Interviewer: The target is a SiaC family regulatory phosphoprotein domain-containing protein from Chloracidobacterium, possibly just one domain of it: MQTLYIEKTKATPRIAFDAATGILNMEGDSYPENAMHFYQPVLDWLSLYLIESFTPITLNFRLDYFNTSSSKCIITILEMVEHAVKAGRTVTLNWHYYEDDDDMREHGEEFAEDFSIPFKFVAIPS

The starting binder is an antibody Fv: VH: QVQLVQSGAEVKKPGASVKVSCKGSGYTFTDHAMHWVRQAPGQRLEWIGEIKPDAGIIKYNQKFKGRVTLTVDISASTAYMELSSLRSEDTAVYYCARADYPNDVLVFDIWGQGTLVTVSS VL: DVVMTQSPLSLPVTPGEPASISCRSSQSLVESGFYPSLNWYLQKPGQSPQLLIYGISNRYSGVPDRFSGSGSGTDFTLKISRVEAEDVGVYYCMQTYSKPKTFGQGTKVEIK

Here is the predicted structure of the unmutated complex.
């Protein structure tokens, strides 16, 4: 299964999902005009990956900003991963936030309350 | 060609405000974030903040939060930085810089010519 | 804030000789799974800064191959294999890993 790579833009995050290592990285900002159109390849890739592989997953988020429509797509990703966790897959989610960004920290904490995925909170110091 | 052209030098008294403009040309203005950086005489470059023109998303260096305001006029392809409650230590050259992401690395690929702001009593 | 420390701060050079500039960060700028966030800029006399090196070691378009960057973790180096007269100016390292984004003090390269 090939690595999913989507280059970073001002408005959309870098996506680097590597099936061989189980390292799934999302980094940058997310406010595309059409969030479902941007995320559909990510959701499609992830759906297939979760069926074809059982390797441990390390899911890394380092987002500076995301809008409401992107949040809905992120929730869908987390629902798919949670389903795999409940089926016995080992998953760790590293939620990165800038030390002075209380909103991004709070977003991660809210997701952690809603999902049974193990979250680690990683402060990017200043 | 791609360029950023800034407004001219300013002399201000302590307590006043200054608004520096930065007009982008030769590219789609809304495709790139704009950053602001200053350099006081003999000092290092200092990052002030960034604005994303299309969504109005702004991030400030906390050192300047409360005194700096970043805005854009998309129809004029122009970014603005306003700094209030000026002090003598705000005397600096102020730059705008365009962001880009070669190989996913944030860079400032195009810089304005700089605007000298002098604060003196 | 991540502190960027350059040395030397002043570097007089003879044309044709190599030059080396050190940049150290107060925290690691390299994290597995994320892009490296260390860039180098040159400010020539009377000009605004210009990008030289991005992501530790990548030359920006149009930058001569006598410029090279290296490093990892907290220690980074810009090298000029043979200094030319047009290379004079102040060189800055910059990290974009954390907020605020921060620059080194600058290294003034000049012909002696």
């Amino acid at each position: 299964m090939q690595t999913l790579y989507i280059e970073k833009t001002k408005a959309t995050p870098r996506i680097a999902f590597d099936a061989a290592t189980g390292i799934l990285n999302m980094e940058g900002d997310s406010y595309p005009e059409n969030a479902m159109h941007f995320y559909q390849p990510v959701l499609d890739w992830l759906s297939l990956y979760l069926i074809e592989s059982f390797t441990p997953i390390t899911l890394n988020f380092r987002l500076d900003y995301f809008n409401t429509s992107s949040s809905k797509c992120i929730i869908t990703i987390l629902e798919m991963v949670e389903h795999a966790v409940k089926a016995g897959r080992t998953v760790t989610l590293n939620w990165h936030y800038y030390e002075d960004d209380d909103d991004m920290r709070e977003h991660g904490e809210e997701f952690a309350e809603d999902f049974s995925i193990p979250f680690k909170f990683v402060a990017i110091p200043s | 060609q791609v360029q950023l052209v800034q407004s001219g030098a300013e002399v201000k008294k302590p307590g006043a405000s200054v608004k520096v403009s930065c007009k982008g040309s030769g590219y789609t203005f809304t495709d790139h974030a704009m950053h602001w950086v200053r350099q006081a005489p003999g000092q290092r470059l200092e990052w002030i903040g960034e604005i994303k023109p299309d969504a109005g998303i702004i991030k400030y260096n906390q050192k300047f939060k409360g005194r700096v305001t970043l805005t854009v006029d998309i129809s004029a392809s122009t970014a603005y930085m306003e700094l209030s409650s000026l002090r003598s230590e705000d005397t600096a050259v102020y730059y705008c810089a365009r962001a880009d992401y070669p190989n996913d690395v944030l860079v400032f690929d195009i810089w304005g010519q700089g605007t000298l702001v002098t604060v003196s009593s | 804030d991540v502190v960027m420390t350059q040395s030397p701060l002043s570097l007089p050079v003879t044309p044709g000789e190599p030059a080396s500039i050190s940049c150290r960060s107060s925290q690691s700028l390299v994290e597995s799974g994320f892009y490296p966030s260390l860039n180098w800029y040159l400010q020539k006399p009377g000009q605004s800064p210009q990008l030289l090196i991005y992501g530790i070691s990548n030359r920006y378009s149009g930058v001569p191959d006598r410029f090279s960057g290296s490093g990892s973790g907290t220690d980074f180096t810009l090298k000029i294999s043979r200094v030319e007269a047009e290379d004079v100016g102040v060189y800055y390292c910059m990290q974009t890993y954390s907020k605020p984004k921060t620059f080194g003090q600058g290294t003034k390269v000049e012909i002696k």

Where do they meet?

Designer: On the target's strands around R14, E27 and R62, and on loops carrying K10, Y31, D64 and P125. Binder residues take H: or L: for the heavy or light chain, target residues have no prefix, and numbering runs sequentially along each chain. Every structure and shift in binding here comes from computation, not measurement.

Interviewer: What does H:A55→M do in CDR-H2?

Designer: It is predicted to impair binding severely, so the start remains the running best. Alanine's methyl group rests against the target's Y31. Methionine may be too long for that space, but the variant has no reliable pose in which to check.

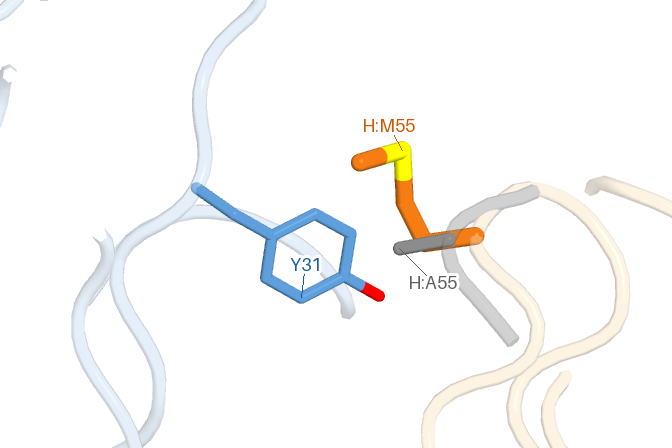
H:A55→M beside Y31, with the old side chain gray, the new one orange and target residues blue. Dashes in these pictures mark polar contacts in a single prediction; only those that persist from model to model count as bonds in the text.

Interviewer: And L:F34→Q, in CDR-L1?

Designer: The modelled interaction gets much weaker, and phenylalanine stays. Its ring lies across E27, N60, R62 and H96 on the target's strands. The glutamine variant cannot be placed with confidence; presumably a flexible amide is a poor substitute for that broad, flat surface.

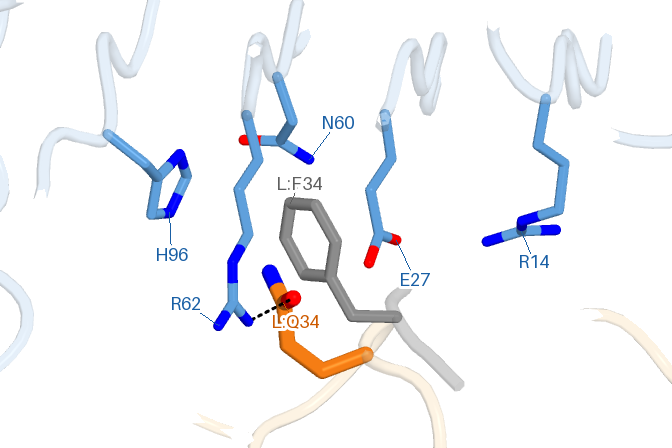
L:F34→Q with target residues R14, E27, N60, R62 and H96.

Interviewer: How does H:E50→M fare in CDR-H2?

Designer: By the model, it is far less likely to bind, so it is dropped. The glutamate sits near the target's D64, and removing a like charge might seem helpful. Yet no dependable pose emerges, and the contacts don't explain why.

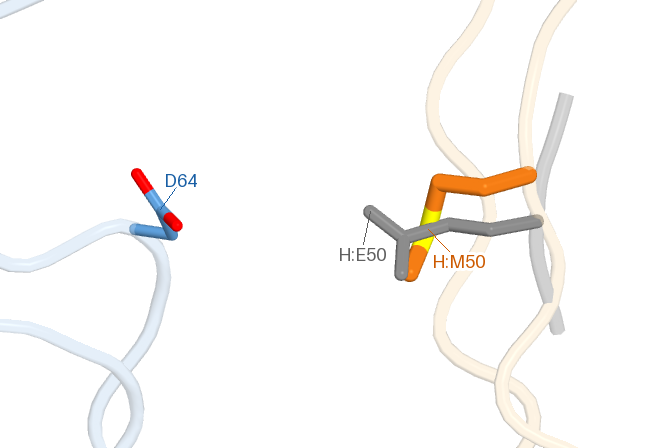
H:E50→M near the target's D64.

Interviewer: What about H:D104→S, in CDR-H3?

Designer: This mutation is predicted to improve binding and gives a new running best. Serine gives up aspartate's salt bridge with R14 but still touches that residue, and keeps the hydrogen bonds to Y5 and the K8 backbone. Nearby, H:Y101 gains contact with K10, and H:N103 forms a backbone hydrogen bond with E7. A smaller polar residue may let the loop settle more closely.

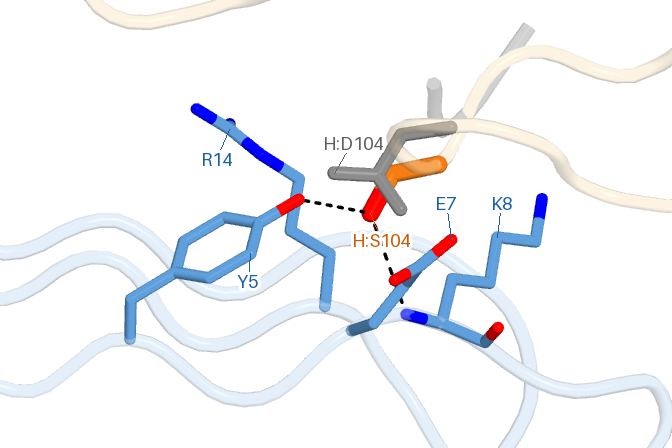
H:D104→S among target residues Y5, E7, K8 and R14.

Interviewer: What happens with H:S104→M?

Designer: The modelled interaction becomes far weaker, so serine is kept. Methionine cannot reproduce the hydroxyl's hydrogen bonding and may crowd the space by Y5, K8 and R14. That is inference, since its pose is uncertain.

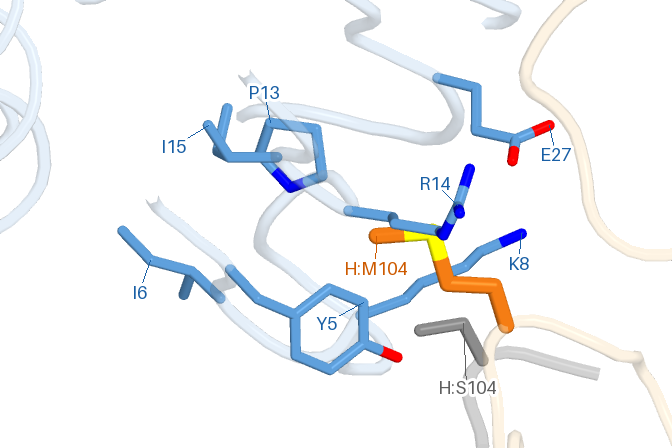
H:S104→M laid onto the earlier design's pose, near target residues Y5, K8 and R14.

Interviewer: And L:K99→Q, in CDR-L3?

Designer: Predicted binding is essentially unchanged, and lysine stays. Glutamine still leans on Y98 but loses the salt bridge to D64, as does H:K59. Meanwhile H:E50 is no longer close to D64, and H:K52 gains contact with D29, so losses and gains may cancel.

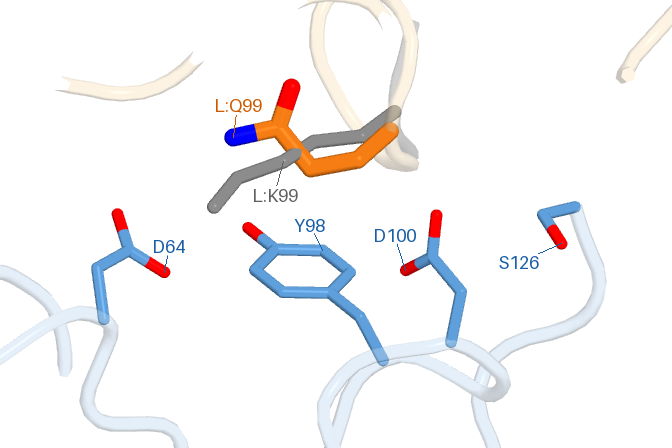
L:K99→Q with target residues D64, Y98, D100 and S126.

Interviewer: What does H:S104→R give?

Designer: A design much less likely to bind, by the model, so the running best stands. No trustworthy pose is available, but arginine would bring bulk and positive charge to where serine nestles beside K8 and R14. Given methionine's result, size alone could be enough.

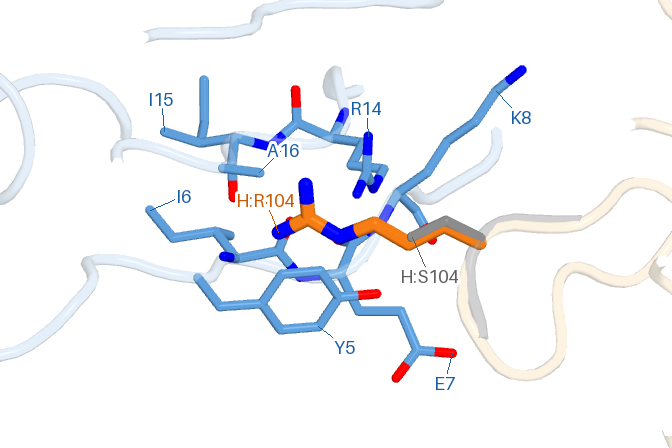
H:S104→R laid onto the earlier design's pose, near target residues Y5, E7, K8 and R14.

Interviewer: How about L:S37→Y, in CDR-L1?

Designer: The modelled interaction gets stronger, and tyrosine joins the running best. Serine makes no consistent contact with the target, whereas tyrosine hydrogen-bonds to E27 and R62. Carrying a hydroxyl farther out seems to outweigh the contacts that L:E31 and L:F34 lose with H96.

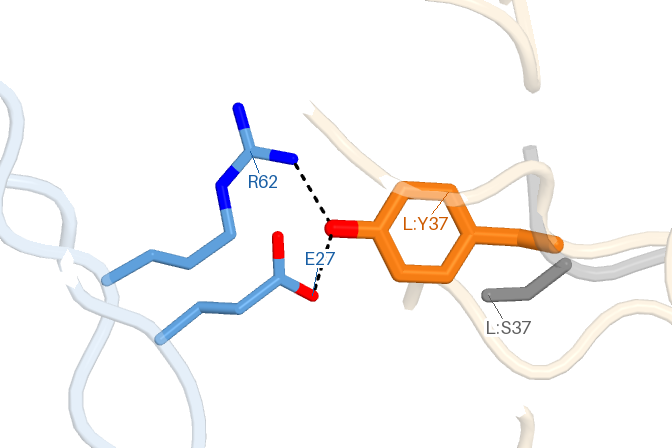
L:S37→Y with the target's E27 and R62.

Interviewer: What comes of H:S104→G?

Designer: It is predicted to impair binding and is set aside. In the running best, serine hydrogen-bonds to E7 and the K8 backbone and lies against R14. Glycine retains only a backbone hydrogen bond with E7. Smallness apparently isn't sufficient: the hydroxyl probably matters, and glycine may also loosen the loop.

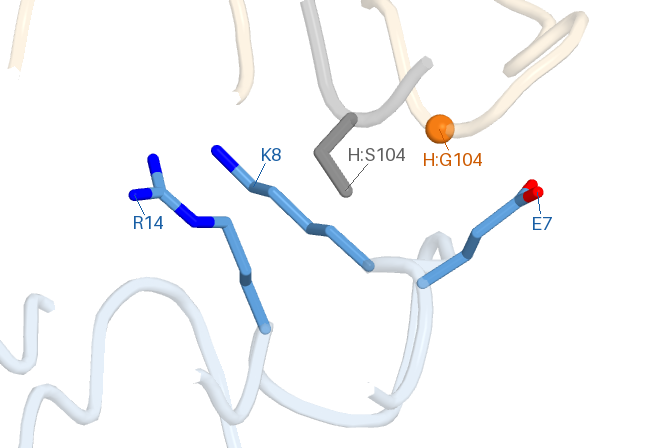
H:S104→G beside target residues E7, K8 and R14.

Interviewer: And L:G33→N, in CDR-L1?

Designer: The model makes this variant less likely to bind, so glycine remains. Glycine forms backbone hydrogen bonds with R14 and N25. Asparagine keeps the N25 bond and adds one to N60, but the R14 bond disappears, along with the salt bridge from L:E31 to R62. Fitting a side chain here may displace the loop.

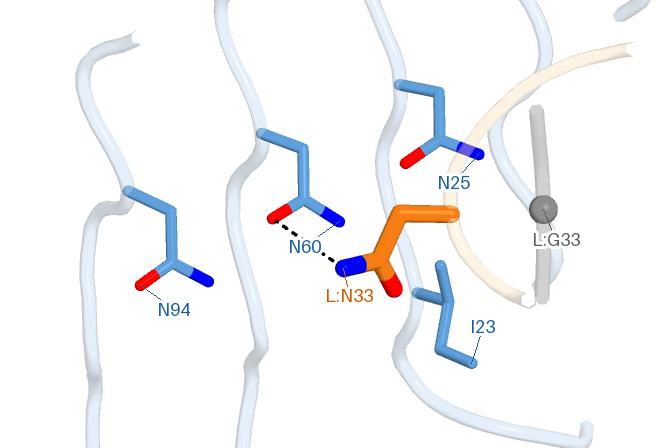
L:G33→N near target residues N25 and N60, with the old binder laid onto the new pose.

Interviewer: What does the trial of H:D31→T in CDR-H1 show?

Designer: The modelled interaction holds about level, and the mutation is not carried forward. Either residue only grazes K10, which suggests a peripheral position. Elsewhere, a backbone hydrogen bond between L:D1 and S126 is lost at no evident cost.

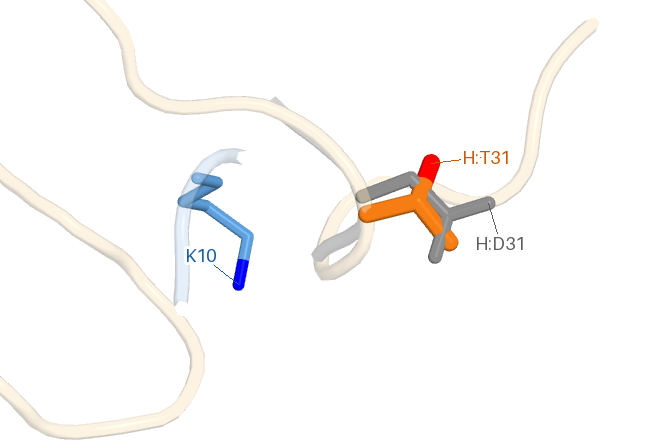
H:D31→T near the target's K10.

Interviewer: How does L:Y35→T turn out, in CDR-L1?

Designer: It is more likely to bind, by the model, and becomes the running best. Tyrosine rests only against R14. Threonine keeps that contact and also meets E27, with both backbone and side-chain hydrogen bonds, so a hydroxyl near the main chain seems to suit this spot. L:S32 gains a backbone hydrogen bond with N25, and L:V2 and L:S98 reach P125, though L:D1 loses its bond to S126.

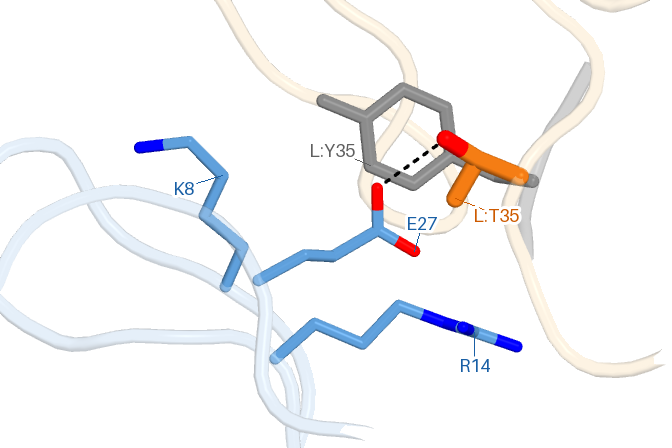
L:Y35→T with target residues K8, R14 and E27.

Interviewer: And L:S98→G, in CDR-L3?

Designer: Binding is predicted to improve, so glycine is carried forward. Serine sits against P125, while glycine only brushes Y98, I124 and P125. Its neighbour L:Y97, however, now contacts P125. Removing the side chain may let that ring approach, although the contacts offer only a partial explanation.

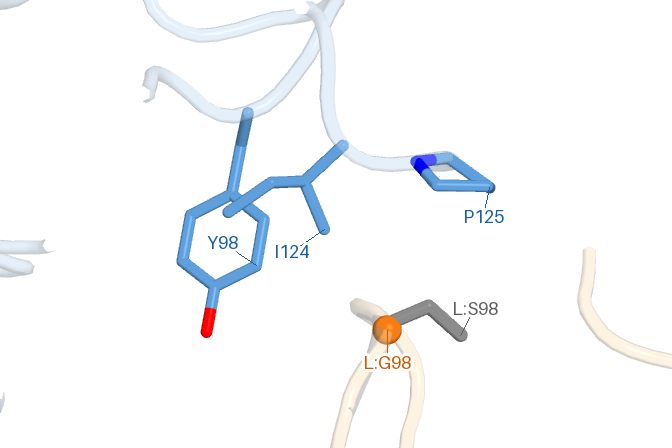
L:S98→G beside target residues Y98, I124 and P125.

Interviewer: What about H:I57→L, in CDR-H2?

Designer: It makes little difference to predicted binding, and isoleucine stays. Both isomers lie against Y31 and Y65, which seem to accept either hydrophobic shape. H:K59 loses its bonds to D101 and the D64 backbone, while L:K99 gains contact with S126, without an apparent net effect.

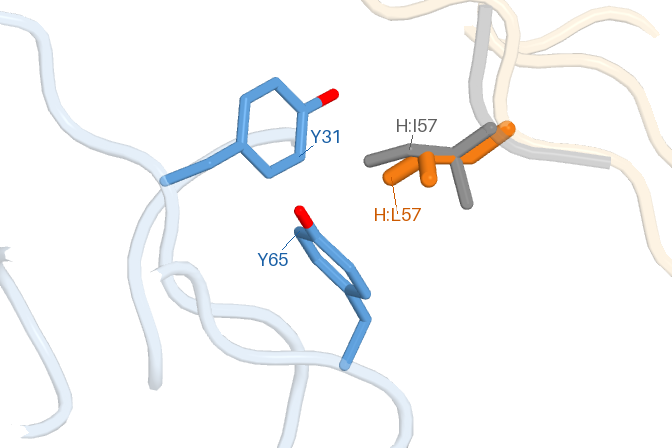
H:I57→L with the target's Y31 and Y65.

Interviewer: Which design ranks highest overall?

Designer: The one combining H:D104→S, L:S37→Y, L:Y35→T and L:S98→G, which the model finds far more likely to bind than the start: VH: QVQLVQSGAEVKKPGASVKVSCKGSGYTFTDHAMHWVRQAPGQRLEWIGEIKPDAGIIKYNQKFKGRVTLTVDISASTAYMELSSLRSEDTAVYYCARADYPNSVLVFDIWGQGTLVTVSS VL: DVVMTQSPLSLPVTPGEPASISCRSSQSLVESGFTPYLNWYLQKPGQSPQLLIYGISNRYSGVPDRFSGSGSGTDFTLKISRVEAEDVGVYYCMQTYGKPKTFGQGTKVEIK

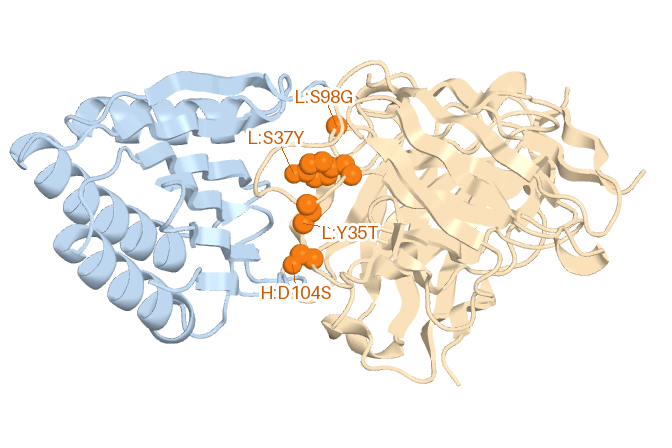
The whole final complex, with the target pale blue, the binder pale orange and side chains that differ from the start as orange spheres.

Interviewer: So what does this target want from a binder?

Designer: On its strands, the predictions favor an aromatic ring at L:34 and hydroxyls of suitable reach: threonine at L:35 for E27, and tyrosine at L:37 for E27 and R62. They prefer a small hydrogen-bonding residue at H:104, and glycine at L:33 and L:98. Against Y31, they favor alanine at H:55 and accept isoleucine or leucine at H:57.

Salt bridges from H:K52 to D29, H:D54 to K10 and L:E31 to R62 also support the modelled interface, though no trial mutates those residues. The predictions argue against long side chains at H:55 or H:104, glycine at H:104, glutamine at L:34 and asparagine at L:33. They also disfavor replacing H:E50 with methionine, despite the like charge beside it.